# Shaping a minibinder for a DUF6881 protein

The surface our binder covers is built from strands, their neighbouring loops and a short stretch of helix, and it mixes hydrophobic side chains with acidic ones. It belongs to a DUF6881 domain-containing protein from Chitinophaga.

Target sequence: MRYLKVIWMHNFDDEPQFIYSEIGDDAYELRKVEIYKDRSFGVASQEFEFGGTALADQQIPDVDAIAGDAEFLPKEITRDEFEDVWSGCINYLAKKR

Starting 63-residue binder: RKSRELVRRIARLGKFLYGVRRLPGGRPLSSERNIEKFKKFVRRKIEKYKDNPEVVELLKELL

In silico complex, binder last:
Amino acid sequence: MRYLKVIWMHNFDDEPQFIYSEIGDDAYELRKVEIYKDRSFGVASQEFEFGGTALADQQIPDVDAIAGDAEFLPKEITRDEFEDVWSGCINYLAKKR
Amino acid sequence: RKSRELVRRIARLGKFLYGVRRLPGGRPLSSERNIEKFKKFVRRKIEKYKDNPEVVELLKELL
């Protein structure tokens, strides 16, 4: 199991600035969080989607492949870092309902 | 060959960015919005690589 944070450097309002991914041992994405400039977000898992975010339909590229495009700054992160962001989004959605 | 590998990587990145939800049985479900975002991403790459006609031709196949 691997966890990834990608910073996407752009000036668009309708694209995320931060993308967090939980990646299984088969390189398929299991959970995703997208965070936008205005602090809105999307989340996705195998059972749940919010905010227009969806899981990748292909194996996730390795960190070096993502970094090969200068507009992306990928970094491997810990499970705890991913869970903090995921829980924050899920808890917000639970309160809003 | 280098151009084909580059375009394959770009396509993988775009699909990672704009992903799809999988249905039971493994078939993807792509929203029209996510498909358009992917195409916008590809058009930006065409502009980035405009000085390389081989790469541009390969990128256009993704539209």

Nobody has measured binding here: every structure and outcome is a computed prediction. Each substitution is made in the binder, on the best design so far, which we call the current lead.

## Gly19 to Asp

Problem: Gly19, in a loop, lightly brushes target Lys32, Ala54, Leu55 and Ala56. What's the verdict on Asp?

Solution: Unfavourable, with weaker predicted binding. No reliable pose emerges, perhaps because this spot has little room for a charged side chain.

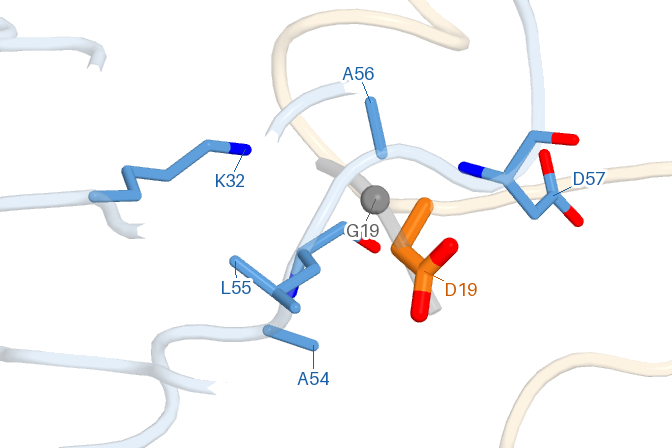
Gly19 to Asp, with the old residue gray, the new orange, and target Lys32 and Ala54 through Asp57 blue. In every panel, a dashed line is a polar contact in that particular model; the text follows the consensus of the predictions, so the two can differ.

## Arg12 to Leu, Arg21 to Tyr

Problem: Arg12, in the first helix, rests on target Pro61, while Arg21, in the first strand, pairs with target Glu49. How would you rate Leu12 with Tyr21?

Solution: Neutral, most likely, so we keep the starting design. Leu12 only grazes Pro61 and Tyr21 finds no lasting partner, suggesting that the Glu49 salt bridge is dispensable.

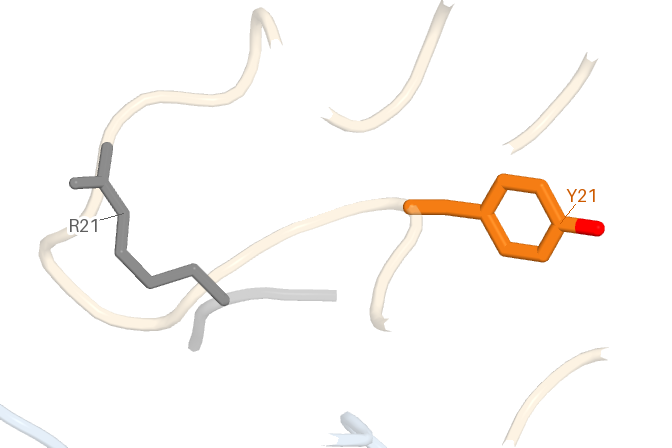
Arg21 to Tyr, with the old binder overlaid on the new pose.

## Lys45 to Ile

Problem: Lys45, in the second helix, forms salt bridges with target Asp69 and Glu71. Is Ile likely to reinforce the interaction?

Solution: No, it is predicted to undermine it. The binder's placement becomes uncertain, plausibly because Ile cannot balance those negative charges.

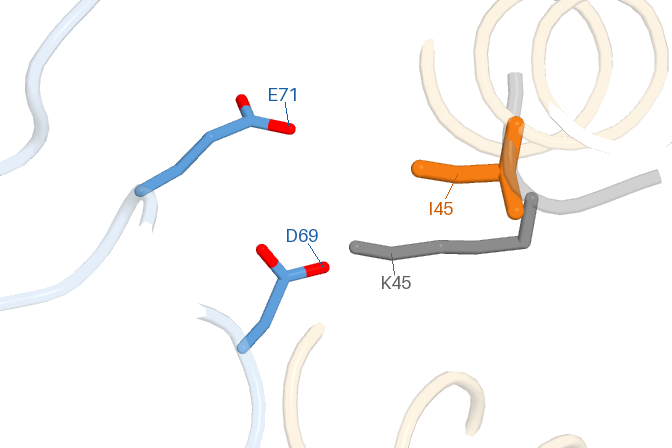
Lys45 to Ile, with target Asp69 and Glu71.

## Arg44 to Asn

Problem: Arg44, in the second helix, lies against target Phe12. If we swap in Asn, does the binder hold on any differently?

Solution: Yes, it is expected to lose hold. No convincing complex forms; Asn may be too short to cover the ring.

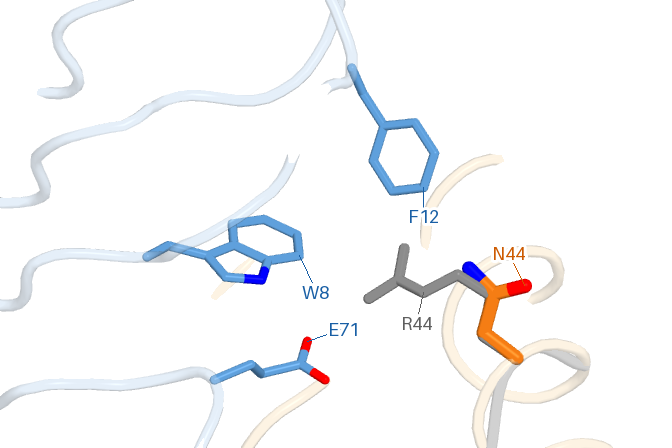
Arg44 to Asn, overlaid on the earlier pose, with target Trp8, Phe12 and Glu71.

## Val20 to Ile, Arg44 to Gln

Problem: Loop residue Val20 skims target Asp57, and Arg44 meets target Phe12. What's the verdict on Ile20 with Gln44?

Solution: Unfavourable, with weaker computed binding and no dependable pose. Losing Arg44 is again a suspect, though Ile20 may share the blame.

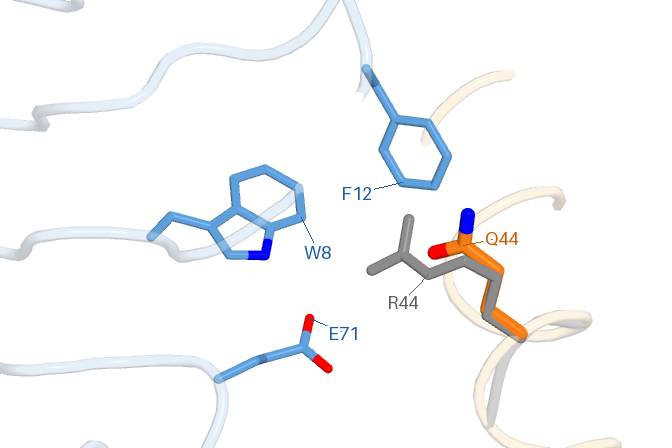
Arg44 to Gln, overlaid on the earlier pose, with target Trp8, Phe12 and Glu71.

## Phe16 to Trp

Problem: Phe16, in the first helix, contacts target Val6 and Ile60 and makes a backbone hydrogen bond to Lys32. How would you rate Trp?

Solution: Beneficial, most likely, and it becomes the current lead. Trp16 keeps those contacts, reaches target Ile19, Ala56 and Pro61, and hydrogen-bonds to Glu29. The larger ring probably fills the site better while offering an NH group that Phe lacks.

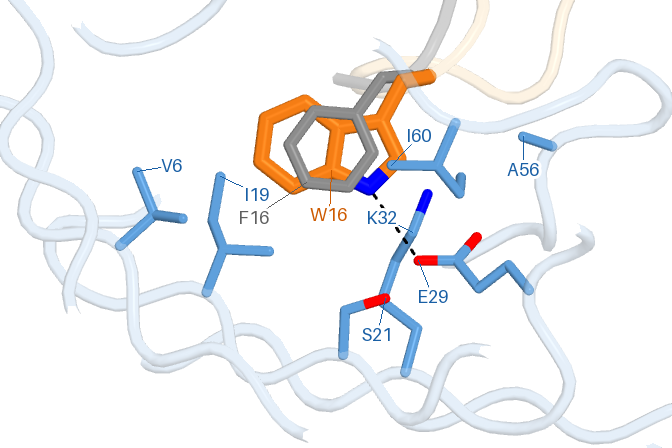
Phe16 to Trp, with target Val6, Ile19, Glu29 and Ile60.

## Lys15 to Tyr

Problem: Lys15, in the first helix, leans on target Gln58. Is Tyr likely to reinforce the interaction?

Solution: Yes, the prediction is a reinforced interaction, and Tyr15 is carried forward. Its partner is still Gln58, so the contacts leave the gain unexplained.

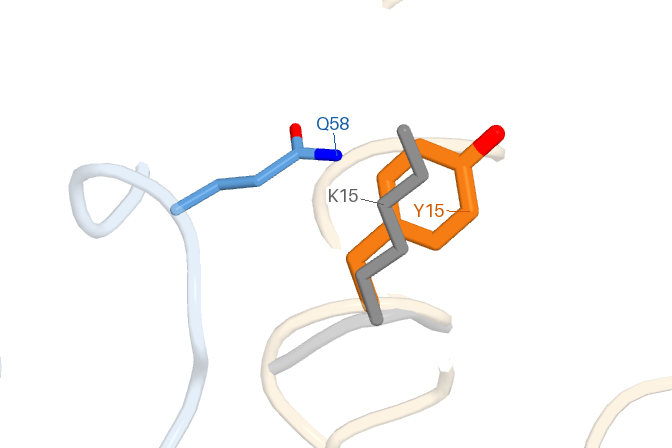
Lys15 to Tyr, with target Gln58.

## Leu17 to Lys, Arg27 to Lys

Problem: Leu17, in the first helix, sits against target Trp8 and Phe72; Arg27, in the second strand, grazes target Asp57. With Lys at both, does the binder hold on differently?

Solution: Yes, its predicted hold weakens. Lys17 leaves Phe72, touches target Trp8, Pro16 and Ile19, and forms salt bridges with Glu15 and Glu34. Here these may not repay the cost of burying a charge.

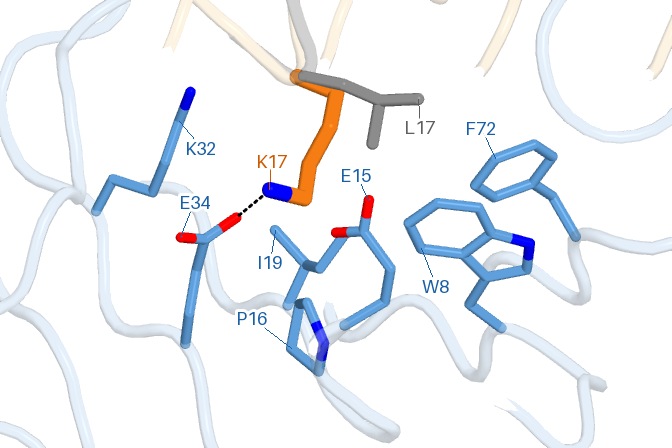
Leu17 to Lys, with target Trp8, Glu15, Glu34 and Phe72.

## Leu17 to Lys

Problem: The current lead still has Leu17 against target Trp8 and Phe72. What's the verdict on Lys17 alone?

Solution: Very unfavourable, with far weaker predicted binding and no settled pose. Lys17 is therefore enough to harm this version of the binder.

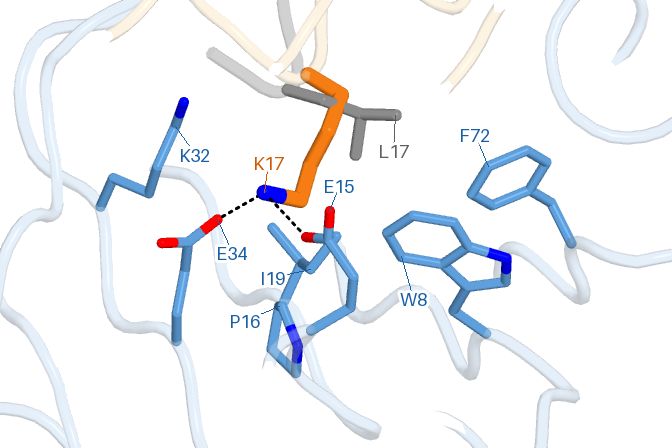
Leu17 to Lys, with target Trp8, Pro16, Ile19 and Phe72.

## Leu17 to Ala, Arg22 to Asn

Problem: Leu17 meets those same target rings, while Arg22, in the first strand, has no regular partner. How would you rate Ala17 with Asn22?

Solution: Very harmful, most likely. Ala17 still touches both rings and Asn22 gains a backbone hydrogen bond to target Asp57, but binder Phe41 loses target Trp8 and binder Lys37 loses target Glu15. Ala may underfill the site, though its effect is not isolated.

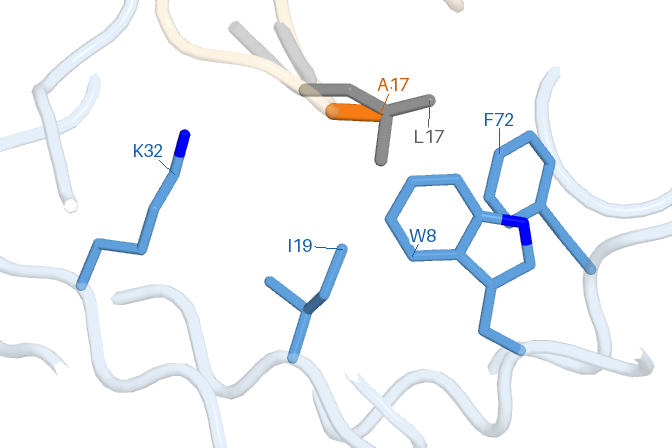
Leu17 to Ala, with target Trp8, Ile19, Lys32 and Phe72.

## Arg9 to Thr, Arg12 to Glu

Problem: In the first helix, Arg9 now has no stable contact, while Arg12 touches target Pro61 and hydrogen-bonds to the Ile60 backbone. Are Thr9 and Glu12 likely to reinforce the interaction?

Solution: Yes, reinforcement is predicted, and both join the current lead. Thr9 meets target Gly68, while Glu12 just skims Pro61. Binder Arg22 gains a backbone hydrogen bond to target Gln58 and binder Arg44 a salt bridge with target Asp14, as binder Lys37 releases target Asp14 and Glu15. Together the substitutions may reseat the binder.

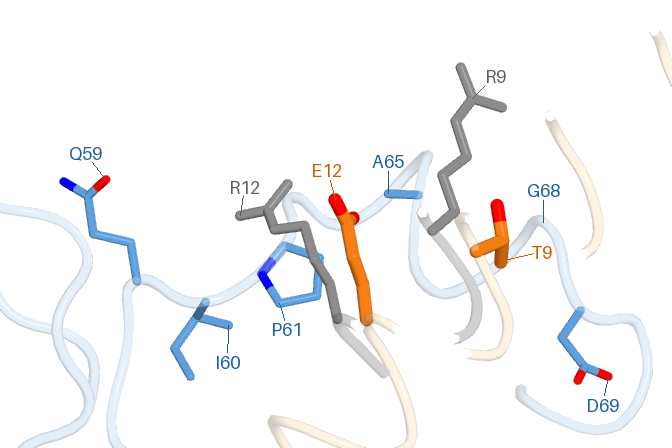
Arg9 to Thr and Arg12 to Glu, with target Ile60, Pro61 and Gly68.

## Leu17 to Lys

Problem: In this updated binder, Leu17 still contacts target Trp8 and Phe72. Does swapping in Lys change the hold?

Solution: Not really; the computed hold is about the same, and Leu stays. Lys17 touches target Trp8 and Pro16, pairs with Glu15 and Glu34, and makes a backbone hydrogen bond to Lys32. Thr9 and Glu12 apparently make it tolerable.

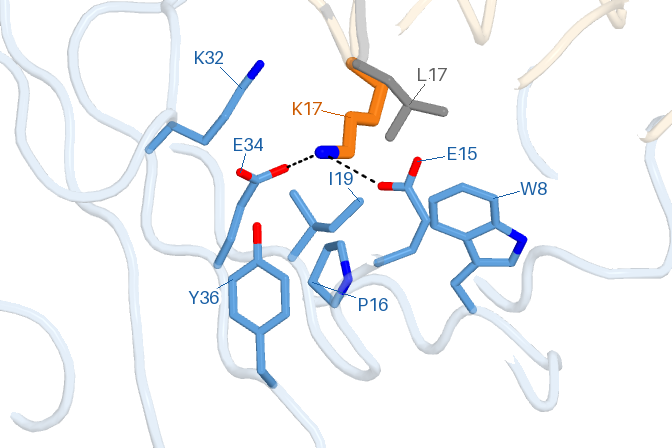
Leu17 to Lys, with target Trp8, Glu15, Lys32 and Glu34.

## Leu17 to Lys, Asn52 to Asp

Problem: Leu17 rests on target Trp8 and Phe72, and loop residue Asn52 has no consistent target contact. What's the verdict on Lys17 with Asp52?

Solution: Unfavourable, with weaker modelled binding. Lys17 makes both salt bridges and Asp52 stays unengaged, but binder Arg22 loses its bond to target Gln58. Since Lys17 alone is neutral, Asp52 may do indirect harm.

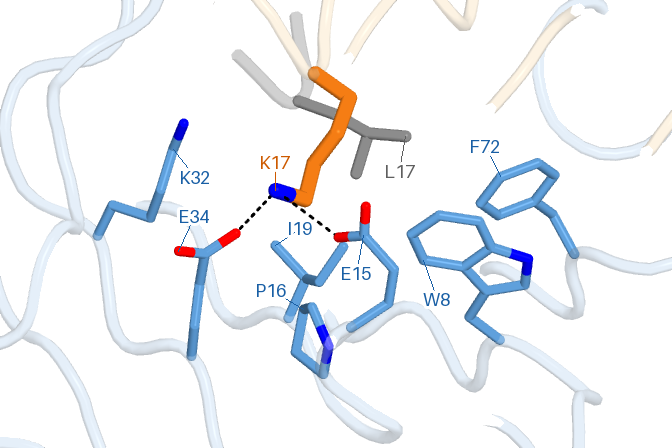
Leu17 to Lys, with target Trp8, Glu15, Ile19 and Glu34.

## Leu13 to Trp, Arg27 to Lys

Problem: Leu13, in the first helix, contacts target Ile66, Asp69 and Phe72; Arg27 now lacks a steady partner. How would you rate Trp13 with Lys27?

Solution: Neutral, most likely, and neither is kept. Trp13 adds target Val6, Pro74 and a hydrogen bond to the Ile66 backbone, but binder Trp16 loses packing against target Val6, Ile19 and Lys32. The two bulky rings may compete for space.

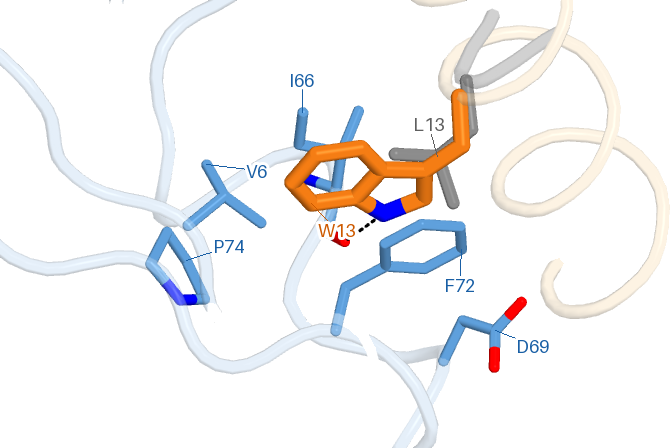
Leu13 to Trp, with target Val6, Ile66, Phe72 and Pro74.

## Leu17 to Lys, Arg27 to Lys

Problem: Leu17 touches target Trp8 and Phe72, and Arg27 remains unengaged. With Thr9 and Glu12 present, are two lysines likely to reinforce the interaction?

Solution: No, they are expected to undermine it. Lys17 pairs with target Glu15 and Glu34, but binder Arg22 again loses target Gln58. Lys27 has no lasting contact, so any harm from it is presumably indirect.

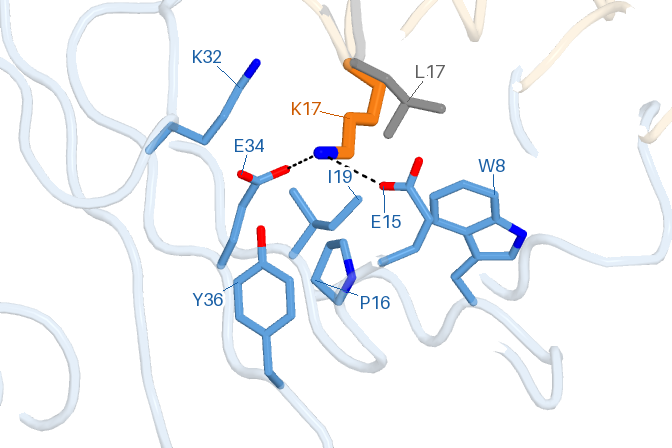
Leu17 to Lys, with target Trp8, Glu15, Glu34 and Tyr36.

## Lys37 to Arg

Problem: Lys37, in the second helix, just reaches target Gly52. If we swap in Arg, does the binder hold on differently?

Solution: Yes, it is predicted to lose hold. Arg37 gains a salt bridge with target Glu15, but binder Thr9 and Trp16 lose packing against target Gly68 and Lys32, respectively. The new pairing may cost a better fit elsewhere.

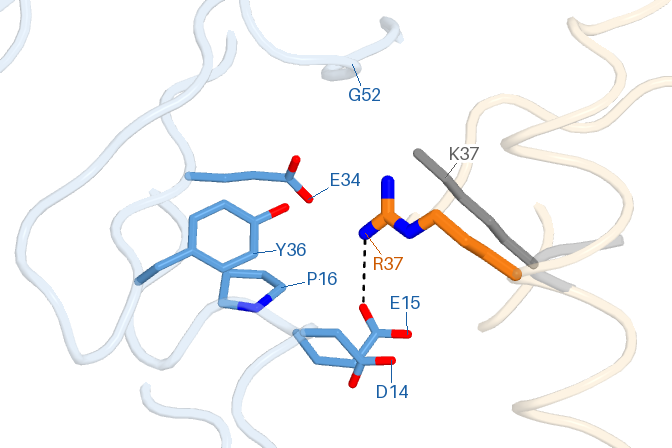
Lys37 to Arg, with target Asp14, Glu15 and Gly52.

## Leu17 to Lys, Ser30 to Gly

Problem: Leu17 lies against target Trp8 and Phe72, and loop residue Ser30 has no stable target contact. What's the verdict on Lys17 with Gly30?

Solution: Very favourable: predicted binding improves greatly, and this becomes the current lead. Lys17 contacts target Trp8, Pro16, Ile19 and Lys32 and pairs with Glu15 and Glu34, while binder Phe41 takes over target Phe72. Since Lys17 alone is neutral, Gly30 matters despite having no target partner. Its flexibility may let the binder settle, but it is never tried alone.

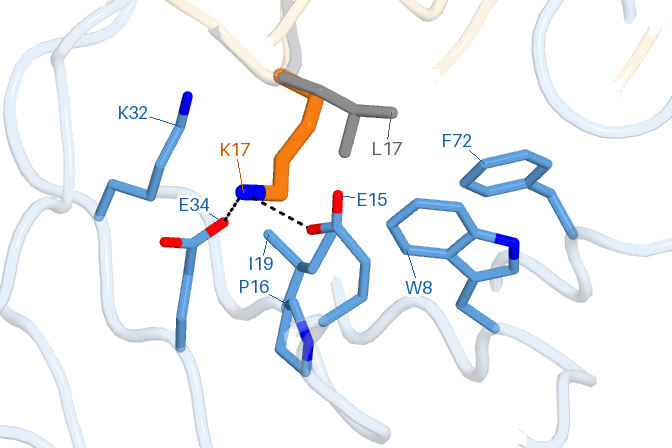
Leu17 to Lys, with target Trp8, Glu15, Pro16, Ile19 and Glu34.

## Trp16 to Glu

Problem: Trp16 nestles among target Val6, Ile19, Lys32 and Ile60 and hydrogen-bonds to Glu29. How would you rate Glu?

Solution: Very harmful, most likely. No trustworthy pose remains, probably because Glu vacates a hydrophobic site and brings negative charge near target Glu29.

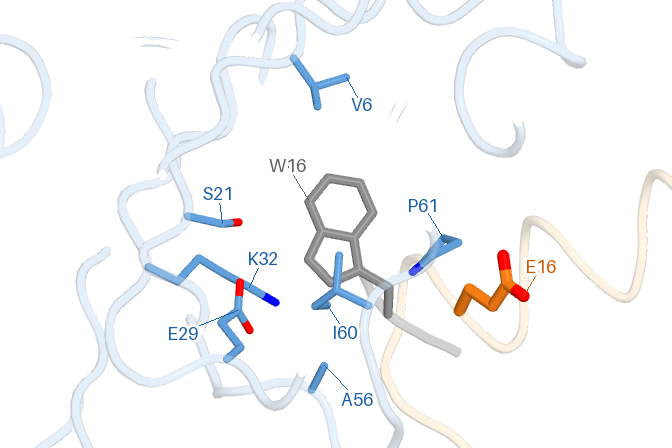
Trp16 to Glu, with target Val6, Glu29, Lys32 and Ile60.

## Lys37 to Leu

Problem: Lys37 now hydrogen-bonds to the backbone of target Gly52. Is Leu likely to reinforce the interaction?

Solution: No, the prediction leaves it much as is, and Lys stays. Leu37 has no regular contact, but binder Arg33 picks up the Gly52 bond, which may compensate.

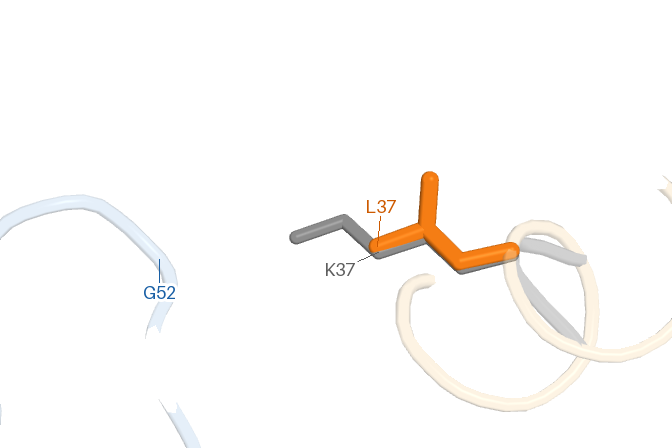
Lys37 to Leu, with target Gly52.

## What this target wants

The best design combines Thr9, Glu12, Tyr15, Trp16, Lys17 and Gly30, and is predicted to bind far better than the start.

Final sequence: RKSRELVRTIAELGYWKYGVRRLPGGRPLGSERNIEKFKKFVRRKIEKYKDNPEVVELLKELL

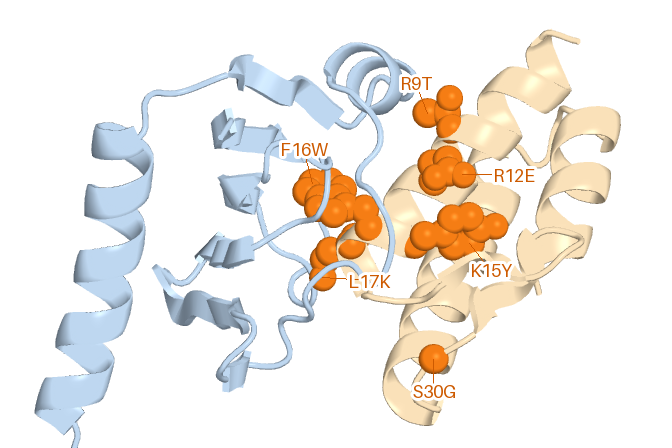
The final complex, with the target pale blue, the binder pale orange and the substituted side chains as orange spheres.

On the binder's first helix, the predictions favour Trp16, a large ring that covers hydrophobic surface and bonds to target Glu29, supported by aromatic Tyr15, hydrophobic Leu13 and the Thr9 and Glu12 pair. Lys17 suits target Glu15 and Glu34, but comes out ahead only alongside Gly30. On the second helix, they favour long, positive side chains at 44 and 45, facing target Asp14, Glu15, Asp69 and Glu71. Binder Lys40 and Lys48 add salt bridges and Phe41 covers target Trp8 and Phe72, though these positions go untested.

The predictions argue against acids at binder positions 16 and 19, Asn44, Ile45, Arg37, and Ala17 paired with Asn22. They favour a new salt bridge only when the rest of the binder appears able to accommodate it.